Target, a Rieske-like [2Fe-2S] domain-containing protein from Vibrio (the sequence may be one domain of it): MAALTKVKLCQLDDLMPFLGATVLIEGEHVALFYIPDSGVYAVQDWDPIGKAYVMSRGIVGDIDGKMCVASPLYKQHFSLKSGQCLEDDAHCLKTWQVTVDDNQVCHLVEE
Starting binder, a 64-residue minibinder: SIFRFDYDENDDENFKKFYEFLFEYFKGDPEQLEYIEKRYKVVLGFFEGKSEEEMKKLYKELYN

Predicted starting complex, target first:
Amino acid sequence: MAALTKVKLCQLDDLMPFLGATVLIEGEHVALFYIPDSGVYAVQDWDPIGKAYVMSRGIVGDIDGKMCVASPLYKQHFSLKSGQCLEDDAHCLKTWQVTVDDNQVCHLVEE
Amino acid sequence: SIFRFDYDENDDENFKKFYEFLFEYFKGDPEQLEYIEKRYKVVLGFFEGKSEEEMKKLYKELYN
């Protein structure tokens, strides 16, 4: 089992609630979403259905207890936790775990 | 609180309601509201099916 690696992202206060931000990590475009009282979520920015780097511009919200991001192009809903598309089992976004430490520093956890 | 999708509703309406939620959430913060408005215009461009060239022009106009 590989050791987990943490990559420093930003201060929590650098993130606007609910509005996605894009970061570039090892050549990958990652969309970050800060959801107050829940945490920080990371999904791939590439929309596999719309075929564009736009997930950070998606709208976020709740569907029956599931926090989701909807693409601005085709409006498919992807779970922020798992990346799974709610409408189409064939599509899943890559996700990363984000931690927020006692100094309000966000880290991305890599495999 | 968080925005709640109406899964059965038209996608355009959920999009509009999300931004209405944001404008209320950030009410009284004009700098953040300006940022949100620019963000909304970019997303509308994607929604309207603007070409890559049209999106580049829009992005330059909003952020330059």

Every structure and every binding outcome below comes from a prediction model; nothing here has been measured in a lab. Both chains are numbered sequentially, and because both have an F18, I say whose residue I mean.

The site on the target has three parts. One is a strand region, I59 to I63, with C68, A70 and H77 beside it. The second is a greasy loop, M16 to L19. The third is a mixed patch made of V54, R57, P72, L73 and K75. The starting binder lays its N-terminal loop along the strand region, where F3 and F5 both pair backbone to backbone with target D62. The F5 side chain covers I59, V60, G61, I63, C68, A70 and H77. Helix 1 lies over the greasy loop, and helix 2 runs from that loop to the mixed patch. Helix 3 is mostly away from the target. Each mutant below is compared with the working design at that point, and the starting binder is the first working design.

The first mutant is I2N/D11A/F26Y. In the N-terminal loop, I2 touches target F18, G61 and M67. At the start of helix 1, D11 lies against K75, and near that helix's end F26 rests on M16 and P17. By the model, this mutant is more likely to bind, so all three substitutions are carried forward. N2 keeps only M67 and A11 stays beside K75. Y26 holds M16, reaches L19, and hydrogen-bonds through its side chain to the backbone of P17. That new polar contact is a plausible source of the gain, since tyrosine adds a hydroxyl without giving up the ring, but the three substitutions are not separated.

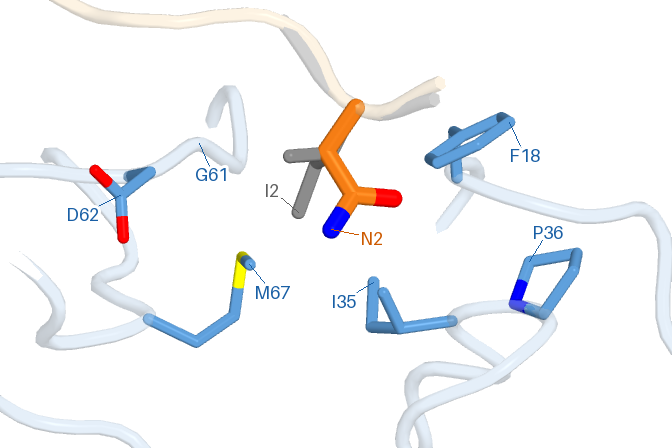
Close-up of I2N, with the old side chain in gray, the new one in orange and target residues F18, I35, P36, G61, D62 and M67 in blue. In every panel, a dashed line is a polar contact in that particular model; a bond that most other predictions lack is treated as absent in the text.

Next comes R4K/Y7E, both in the N-terminal loop. R4 only grazes target D62, while Y7 lies against I63 and H77 and hydrogen-bonds to E87. The model sees no real difference in the likelihood of binding, and the working design stays as it was. K4 still grazes D62 with the same positive charge. E7 keeps I63, loses H77 and E87, and comes near D64, another acid. One would expect that to cost something, so the contacts don't explain the even result.

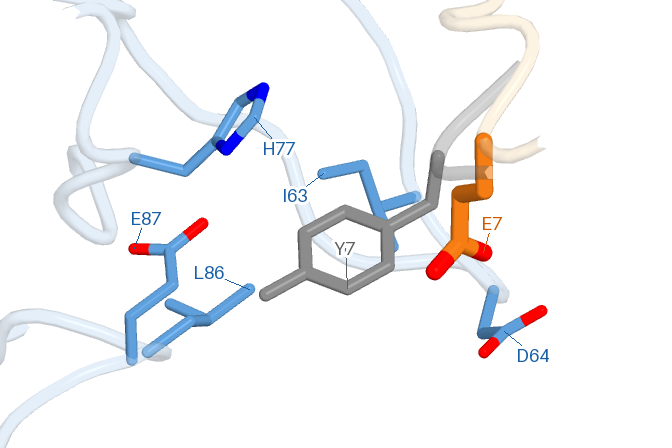
Close-up of Y7E, with target residues I63, D64, H77, L86 and E87.

V42L/Y59T changes one residue in helix 2 and one in helix 3. Both old side chains only brush target R57. This mutant is about as likely to bind as the working design, by the model, and is not carried forward. Neither L42 nor T59 keeps a steady contact with the target. The likely reason is simple: little was touching here, so little is lost.

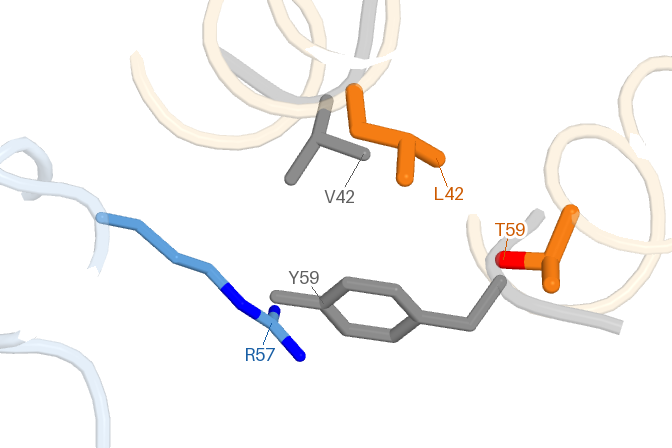
Close-up of Y59T and V42L, with target residue R57.

F5G/F18M/V43A reaches further into the interface. F5 has the broad strand contact described above, binder F18 in helix 1 covers target F18, I59 and V60, and V43 in helix 2 just reaches R57. The mutant is far less likely to bind, by the model, and the working design is kept. The prediction no longer places the binder reliably, so there are no new contacts to read. Glycine has no side chain to fill the space of a phenylalanine, which probably matters, though the other two substitutions may contribute.

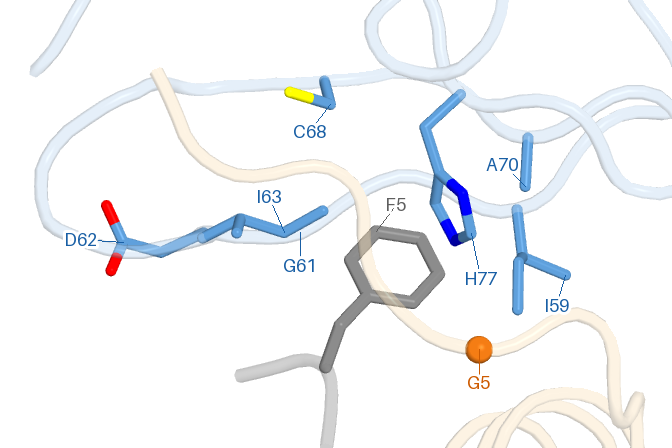
Close-up of F5G, with the mutant laid onto the earlier design's pose and target residues I59, G61, D62, I63, C68, A70 and H77.

F5H/Y7K/F21I returns to the same loop. F5 and Y7 have the contacts already given, and F21 in helix 1 rests on target F18. Again the model makes binding far less likely, and nothing is carried forward. H5 keeps the backbone pairing with D62 and adds side-chain hydrogen bonds to H77 and to the backbone of V60, but it no longer touches C68 or A70. K7 keeps only I63, and I21 has no steady contact. A smaller, more polar ring may suit this largely nonpolar surface less well, even with extra hydrogen bonds.

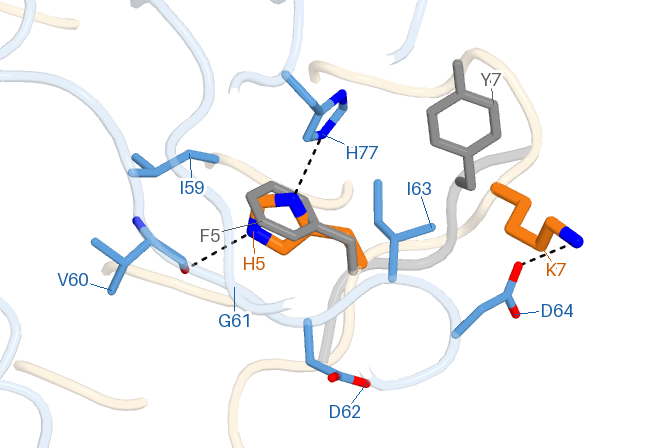
Close-up of F5H and Y7K, with target residues I59, V60, G61, D62, I63, D64 and H77.

In F5I/Y7H/Y26E/F46M, two loop residues change along with one in each of the first two helices. F5 and Y7 are as before, Y26 holds M16, L19 and the backbone of P17, and F46 in helix 2 covers V54, R57 and L73. How likely is it to bind? Far less than the working design, by the model, which therefore stands. The binder has no dependable placement, so individual contacts can't be compared. One inference is that isoleucine, though nonpolar, is smaller than phenylalanine and has no ring. The glutamate also puts a charge on a greasy loop, and the two effects can't be told apart.

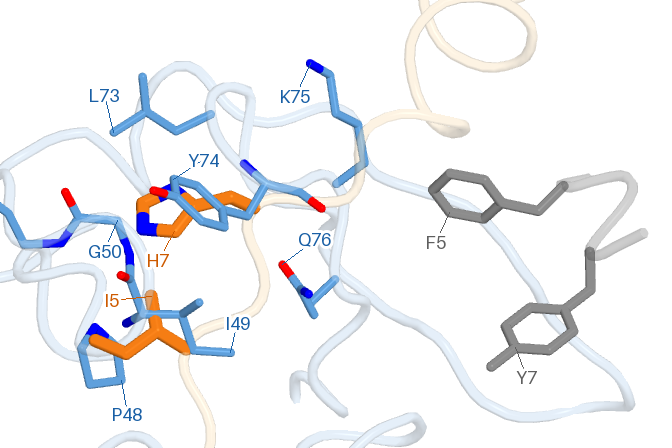
Close-up of F5I and Y7H, with the mutant laid onto the earlier design's pose and target residues P48, I49, G50, K51, L73, Y74, K75 and Q76.

Y7E/F21W/Q32K/F46Y brings back a substitution seen earlier, in new company. Y7 touches I63, H77 and E87, F21 touches target F18, Q32 at the start of helix 2 touches M16, and F46 covers V54, R57 and L73. This mutant is more likely to bind, by the model, and all four substitutions join the working design. E7 again keeps I63 and sits near D64. W21 stays on target F18 and K32 on M16, while Y46 trades R57 for P72 and keeps V54 and L73. The aromatic residues at 21 and 46 stay aromatic, which fits the result, but no single substitution can be credited.

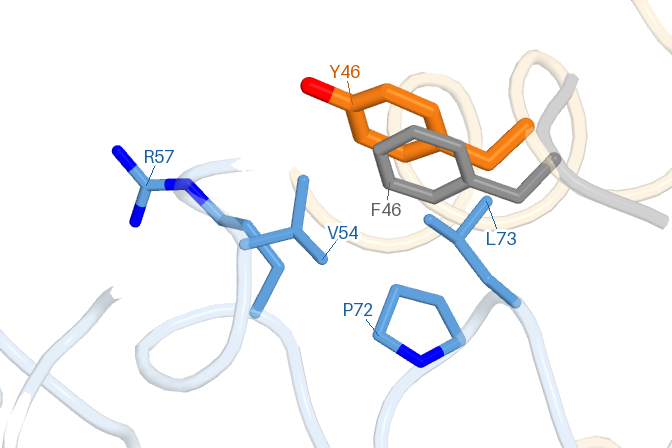
Close-up of F46Y, with target residues V54, R57, P72 and L73.

F3Y/F18Y adds a hydroxyl at two places. F3 contributes its backbone pairing with D62, and binder F18 covers target F18, I59 and V60. The model rates the mutant less likely to bind, and the working design does not change. Y3 keeps the pairing and now rests on I59 and G61. Y18 keeps I59 and V60 and hydrogen-bonds through its side chain to the backbone of target F18. Elsewhere, F15 lets go of S71 and Y46 of P72. A polar hydroxyl in the greasy area around residue 18 may be the cost, but this mutant alone can't show that.

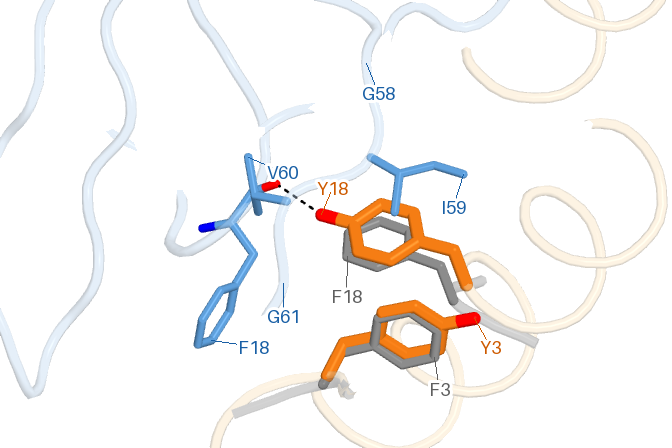
Close-up of F18Y and F3Y, with target residues F18, G58, I59, V60 and G61.

F3Y/F47Y repeats the first of those with a different partner. F3 again offers its backbone to D62, and F47, in helix 2, only grazes P72. By the model's estimate this one is more likely to bind, and both substitutions are carried forward. Y3 keeps the backbone pairing. Y47 now sits firmly against P72 and K75, while N2 gains target F18, and R39 and V43 gain R57. Tyrosine is aromatic yet partly polar, which plausibly suits a spot shared by a proline and a lysine. F3Y was also in the previous mutant, so it doesn't settle the outcome by itself.

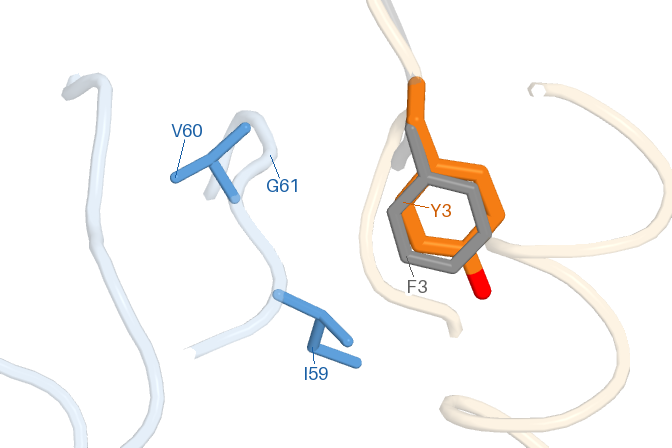
Close-up of F3Y, with target residues I59, V60 and G61.

R4V/E9L/L44Q mostly touches residues at the margin. R4 grazes D62, and neither E9 in the loop nor L44 in helix 2 has a steady target contact. The mutant is far less likely to bind, by the model, and is dropped. V4 still grazes D62, L9 comes just within reach of K75, and Q44 touches nothing steadily. A11 loses K75 and Y19 loses I59. Two charges that complement the nearby target residues, D62 and K75, are gone, which may weaken the fit.

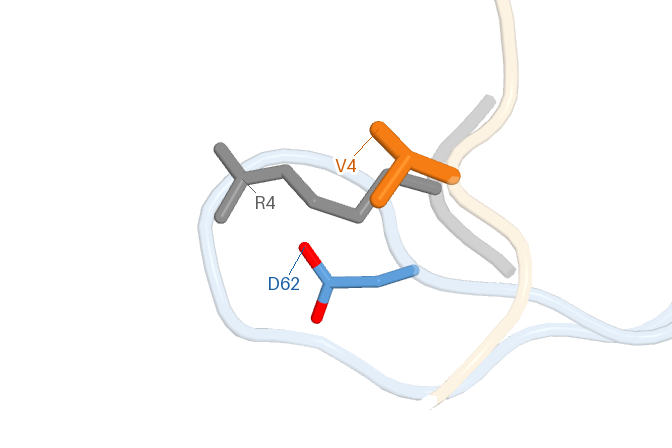
Close-up of R4V, with target residue D62.

N2F/F18W/L22Y/I36F enlarges four side chains. N2 touches target F18 and M67, binder F18 touches I59 and V60, L22 in helix 1 touches L19, and I36 in helix 2 touches M16 and L19. Binding becomes far less likely, by the model, so the working design remains. Yet contacts multiply. F2 spreads over F18, I35, V60, G61, D62 and M67, while W18 covers F18, L19, I59 and V60 and hydrogen-bonds to the backbone of V60. Y22 touches P17, F18 and L19 and hydrogen-bonds to the backbone of P17, a bond Y26 loses. F36 keeps only L19. Four larger side chains may simply be hard to fit together, and more contact is clearly not enough in the model's eyes.

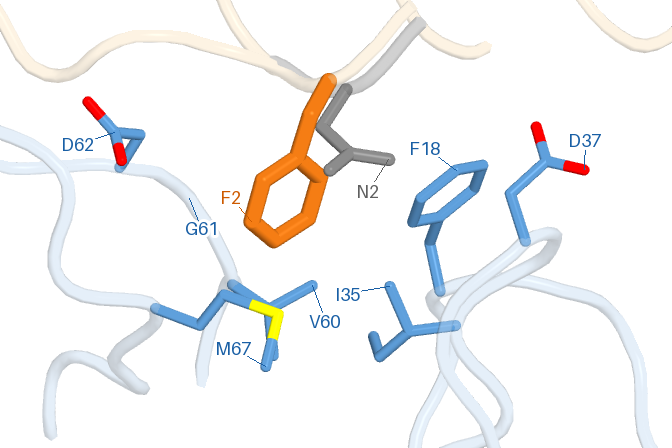
Close-up of N2F, with target residues F18, I35, D37, V60, G61, D62 and M67.

K56D/N64Q moves to helix 3 and the C-terminal end, where neither old residue has a steady target contact. The model calls the mutant less likely to bind, and it is not kept. D56 and Q64 don't touch the target either. The visible change is at R39, which no longer rests on R57. How such distant substitutions would cause this, the contacts don't say.

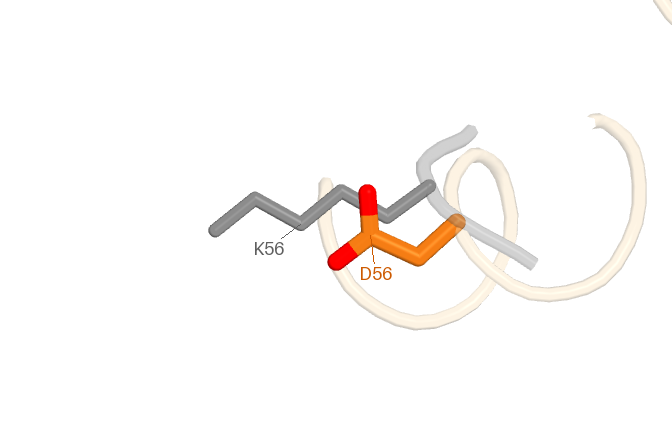
Close-up of K56D, with no target residue near enough to be drawn.

Y3H/R4K/Y47G/L62F covers both ends of the interface. Y3 pairs its backbone with D62, R4 grazes D62, Y47 rests on P72 and K75, and L62 in helix 3 brushes R57. The working design holds its place, because this mutant is far less likely to bind, by the model. H3 keeps the pairing, K4 still grazes D62, and F62 makes a hydrogen bond from its own backbone to R57. G47 touches nothing steadily, and N2, R39 and V43 each lose a contact. Removing the whole tyrosine side chain at 47 is the plainest loss, though not an isolated one.

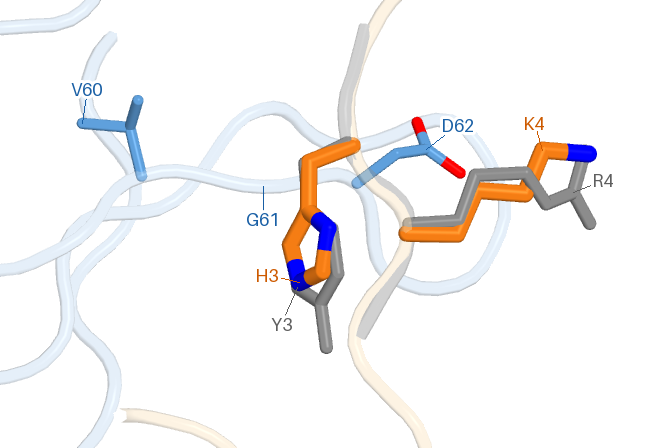
Close-up of Y3H and R4K, with target residues V60, G61 and D62.

N14E/N64Q pairs a helix 1 substitution with the C-terminal one seen before. N14 brushes I59, and N64 touches nothing steadily. This mutant comes out less likely to bind, by the model, and nothing is carried forward. E14 rests on I59 and K75 and forms a salt bridge with K75, an attraction of opposite charges that ought to help. R39 loses R57, as it did in the other mutant with N64Q. The contacts leave the drop unexplained, and a new salt bridge is evidently no guarantee.

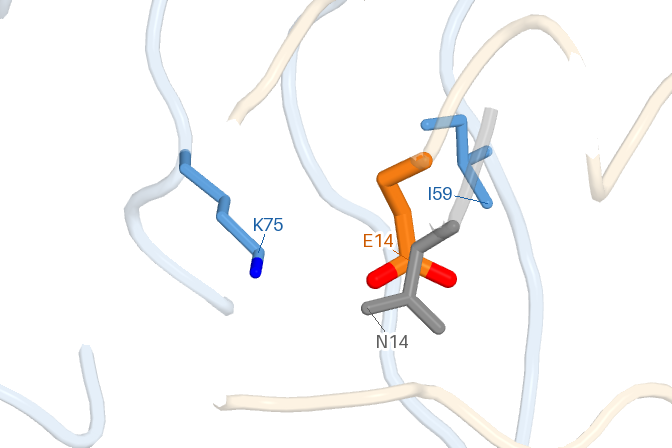
Close-up of N14E, with target residues I59 and K75.

I36Y/Y47Q alters two helix 2 residues. I36 bridges M16 and L19, and Y47 rests on P72 and K75. By the model, the mutant is far less likely to bind, and the working design carries on. Y36 keeps L19 but loses M16. Q47 hydrogen-bonds through its side chain to the backbone of P72 and touches L73, but no longer K75. Glutamine can hydrogen-bond but has no aromatic ring, which may be what this position misses.

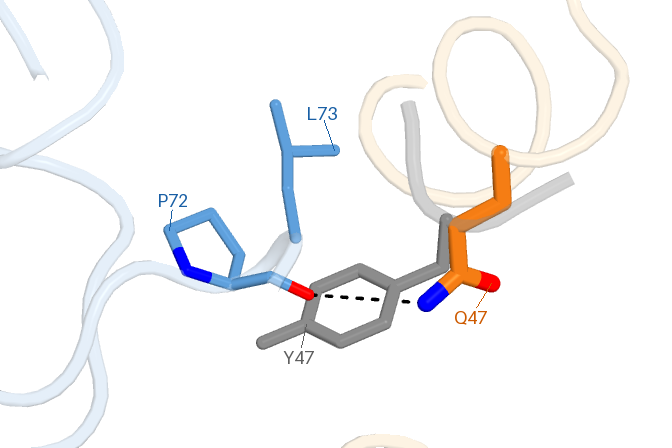
Close-up of Y47Q, with the old binder laid onto the new pose and target residues P72 and L73.

E9L/M55N/L58G combines the loop substitution at 9 with two in helix 3. None of the old residues has a steady target contact. Even so, the model makes this mutant far less likely to bind, and it is set aside. L9 barely reaches K75, while N55 and G58 touch nothing steadily. A11 again loses K75 and Y19 loses I59. Glycine is a poor helix former, so L58G may disturb the binder's own fold, but E9L is present too.

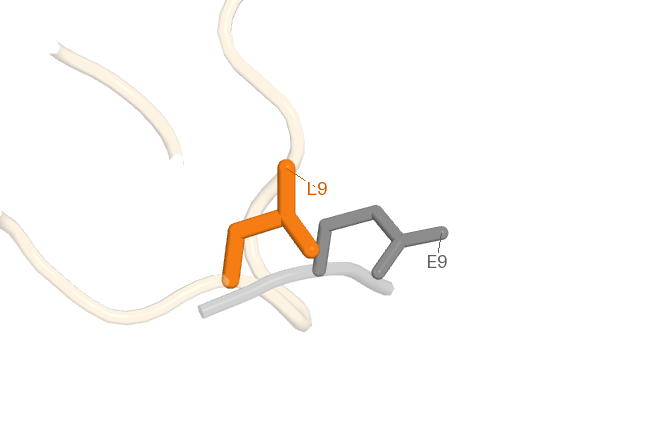
Close-up of E9L in this mutant, with no target residue near enough to be drawn.

Y26W/I36M/Y46H touches three contact residues. Y26 rests on M16 and hydrogen-bonds to the backbone of P17, I36 covers M16 and L19, and Y46 covers V54, P72 and L73. The verdict is far less likely to bind, by the model, and the working design is unchanged. W26 sits on M16 and P17 without the hydrogen bond, M36 loses L19, and H46 keeps V54 and picks up R57 but loses P72 and L73. All three positions give up something, so a shared cause is the safest inference.

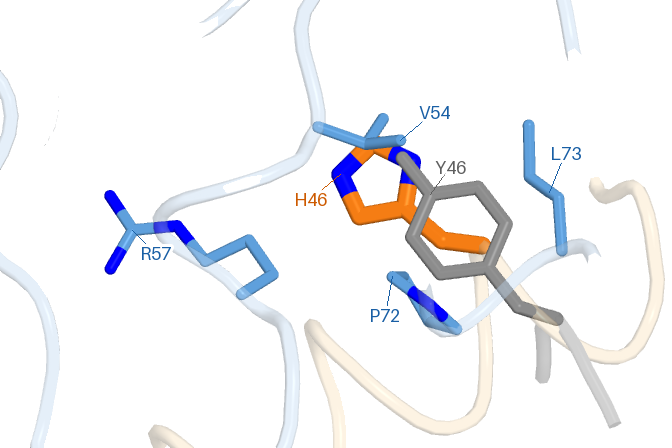
Close-up of Y46H, with target residues V54, R57, P72 and L73.

E9L/K41A tests residue 9 with a single companion, K41 in helix 2. Neither old residue has a steady target contact. The model finds this mutant, too, far less likely to bind, and the working design stays. L9 barely reaches K75, and A41 touches nothing. A11 shifts from K75 to Y74, Y19 loses I59, and Y46 loses V54. Losing a negative charge near a target lysine is a reasonable suspect, but K41A also removes a charge.

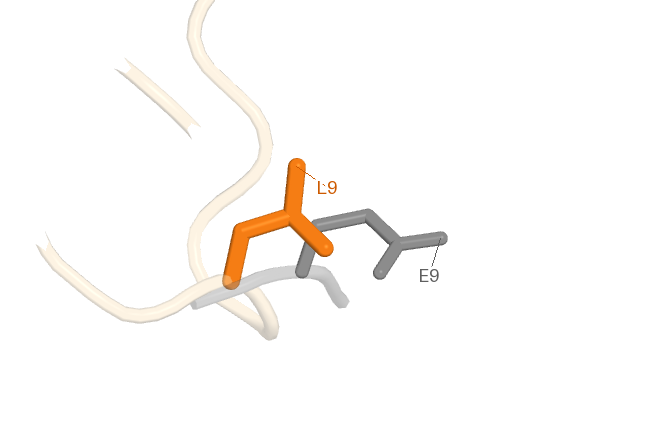
Close-up of E9L in this mutant, with no target residue near enough to be drawn.

The best design overall is therefore the one carrying I2N, F3Y, Y7E, D11A, F21W, F26Y, Q32K, F46Y and F47Y, and by the model it is far more likely to bind than the starting binder.
Final binder: SNYRFDEDENADENFKKFYEWLFEYYKGDPEKLEYIEKRYKVVLGYYEGKSEEEMKKLYKELYN

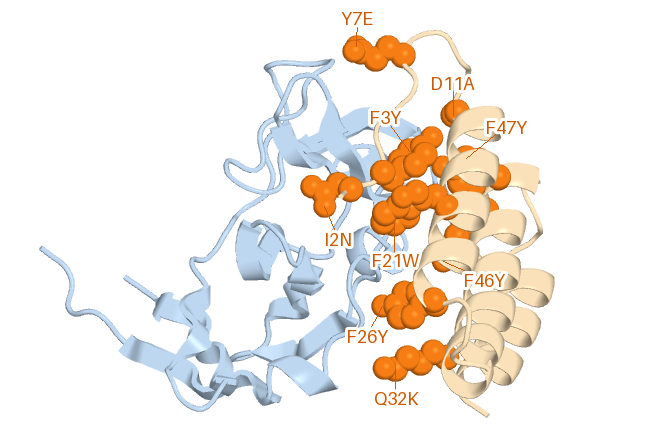
The whole final complex, with the target in pale blue, the binder in pale orange and the side chains that differ from the start as orange spheres.

What does this target want from a binder, as far as the predictions go? On the strand region, they favor a phenylalanine at 5, with its backbone paired to D62. Glycine, histidine and isoleucine there all come with far poorer predictions, though always alongside other substitutions. Position 3 also pairs through its backbone, and tyrosine is acceptable there in the right company. Binder F18 is best left alone on present evidence, since methionine, tyrosine and tryptophan all appear only in mutants that do worse.

Against the greasy loop, M16 to L19, the predictions favor nonpolar and aromatic side chains. Y26 adds a hydrogen bond to the backbone of P17, and mutants with glutamate or tryptophan there fall well behind. I36 touches both M16 and L19. Phenylalanine, tyrosine and methionine each keep only one of the two, in mutants that all do far worse. W21, L22, Y25 and Y35 complete this face.

On the mixed patch, tyrosine at 46 and 47 is favored: it offers a ring for V54, P72 and L73 and tolerates K75 nearby. Methionine or histidine at 46, and glycine or glutamine at 47, appear only in far weaker mutants. R39, never varied, hydrogen-bonds to the backbone of G20 and S56.

As for what to avoid, E9L accompanies a large predicted drop all three times, so keeping the glutamate is prudent even though it has no steady contact. Don't chase contact for its own sake either: N2F gains plenty and E14 gains a salt bridge, yet neither mutant is favored. Most of these substitutions were tried in groups, so treat each as a strong hint and test it singly before relying on it.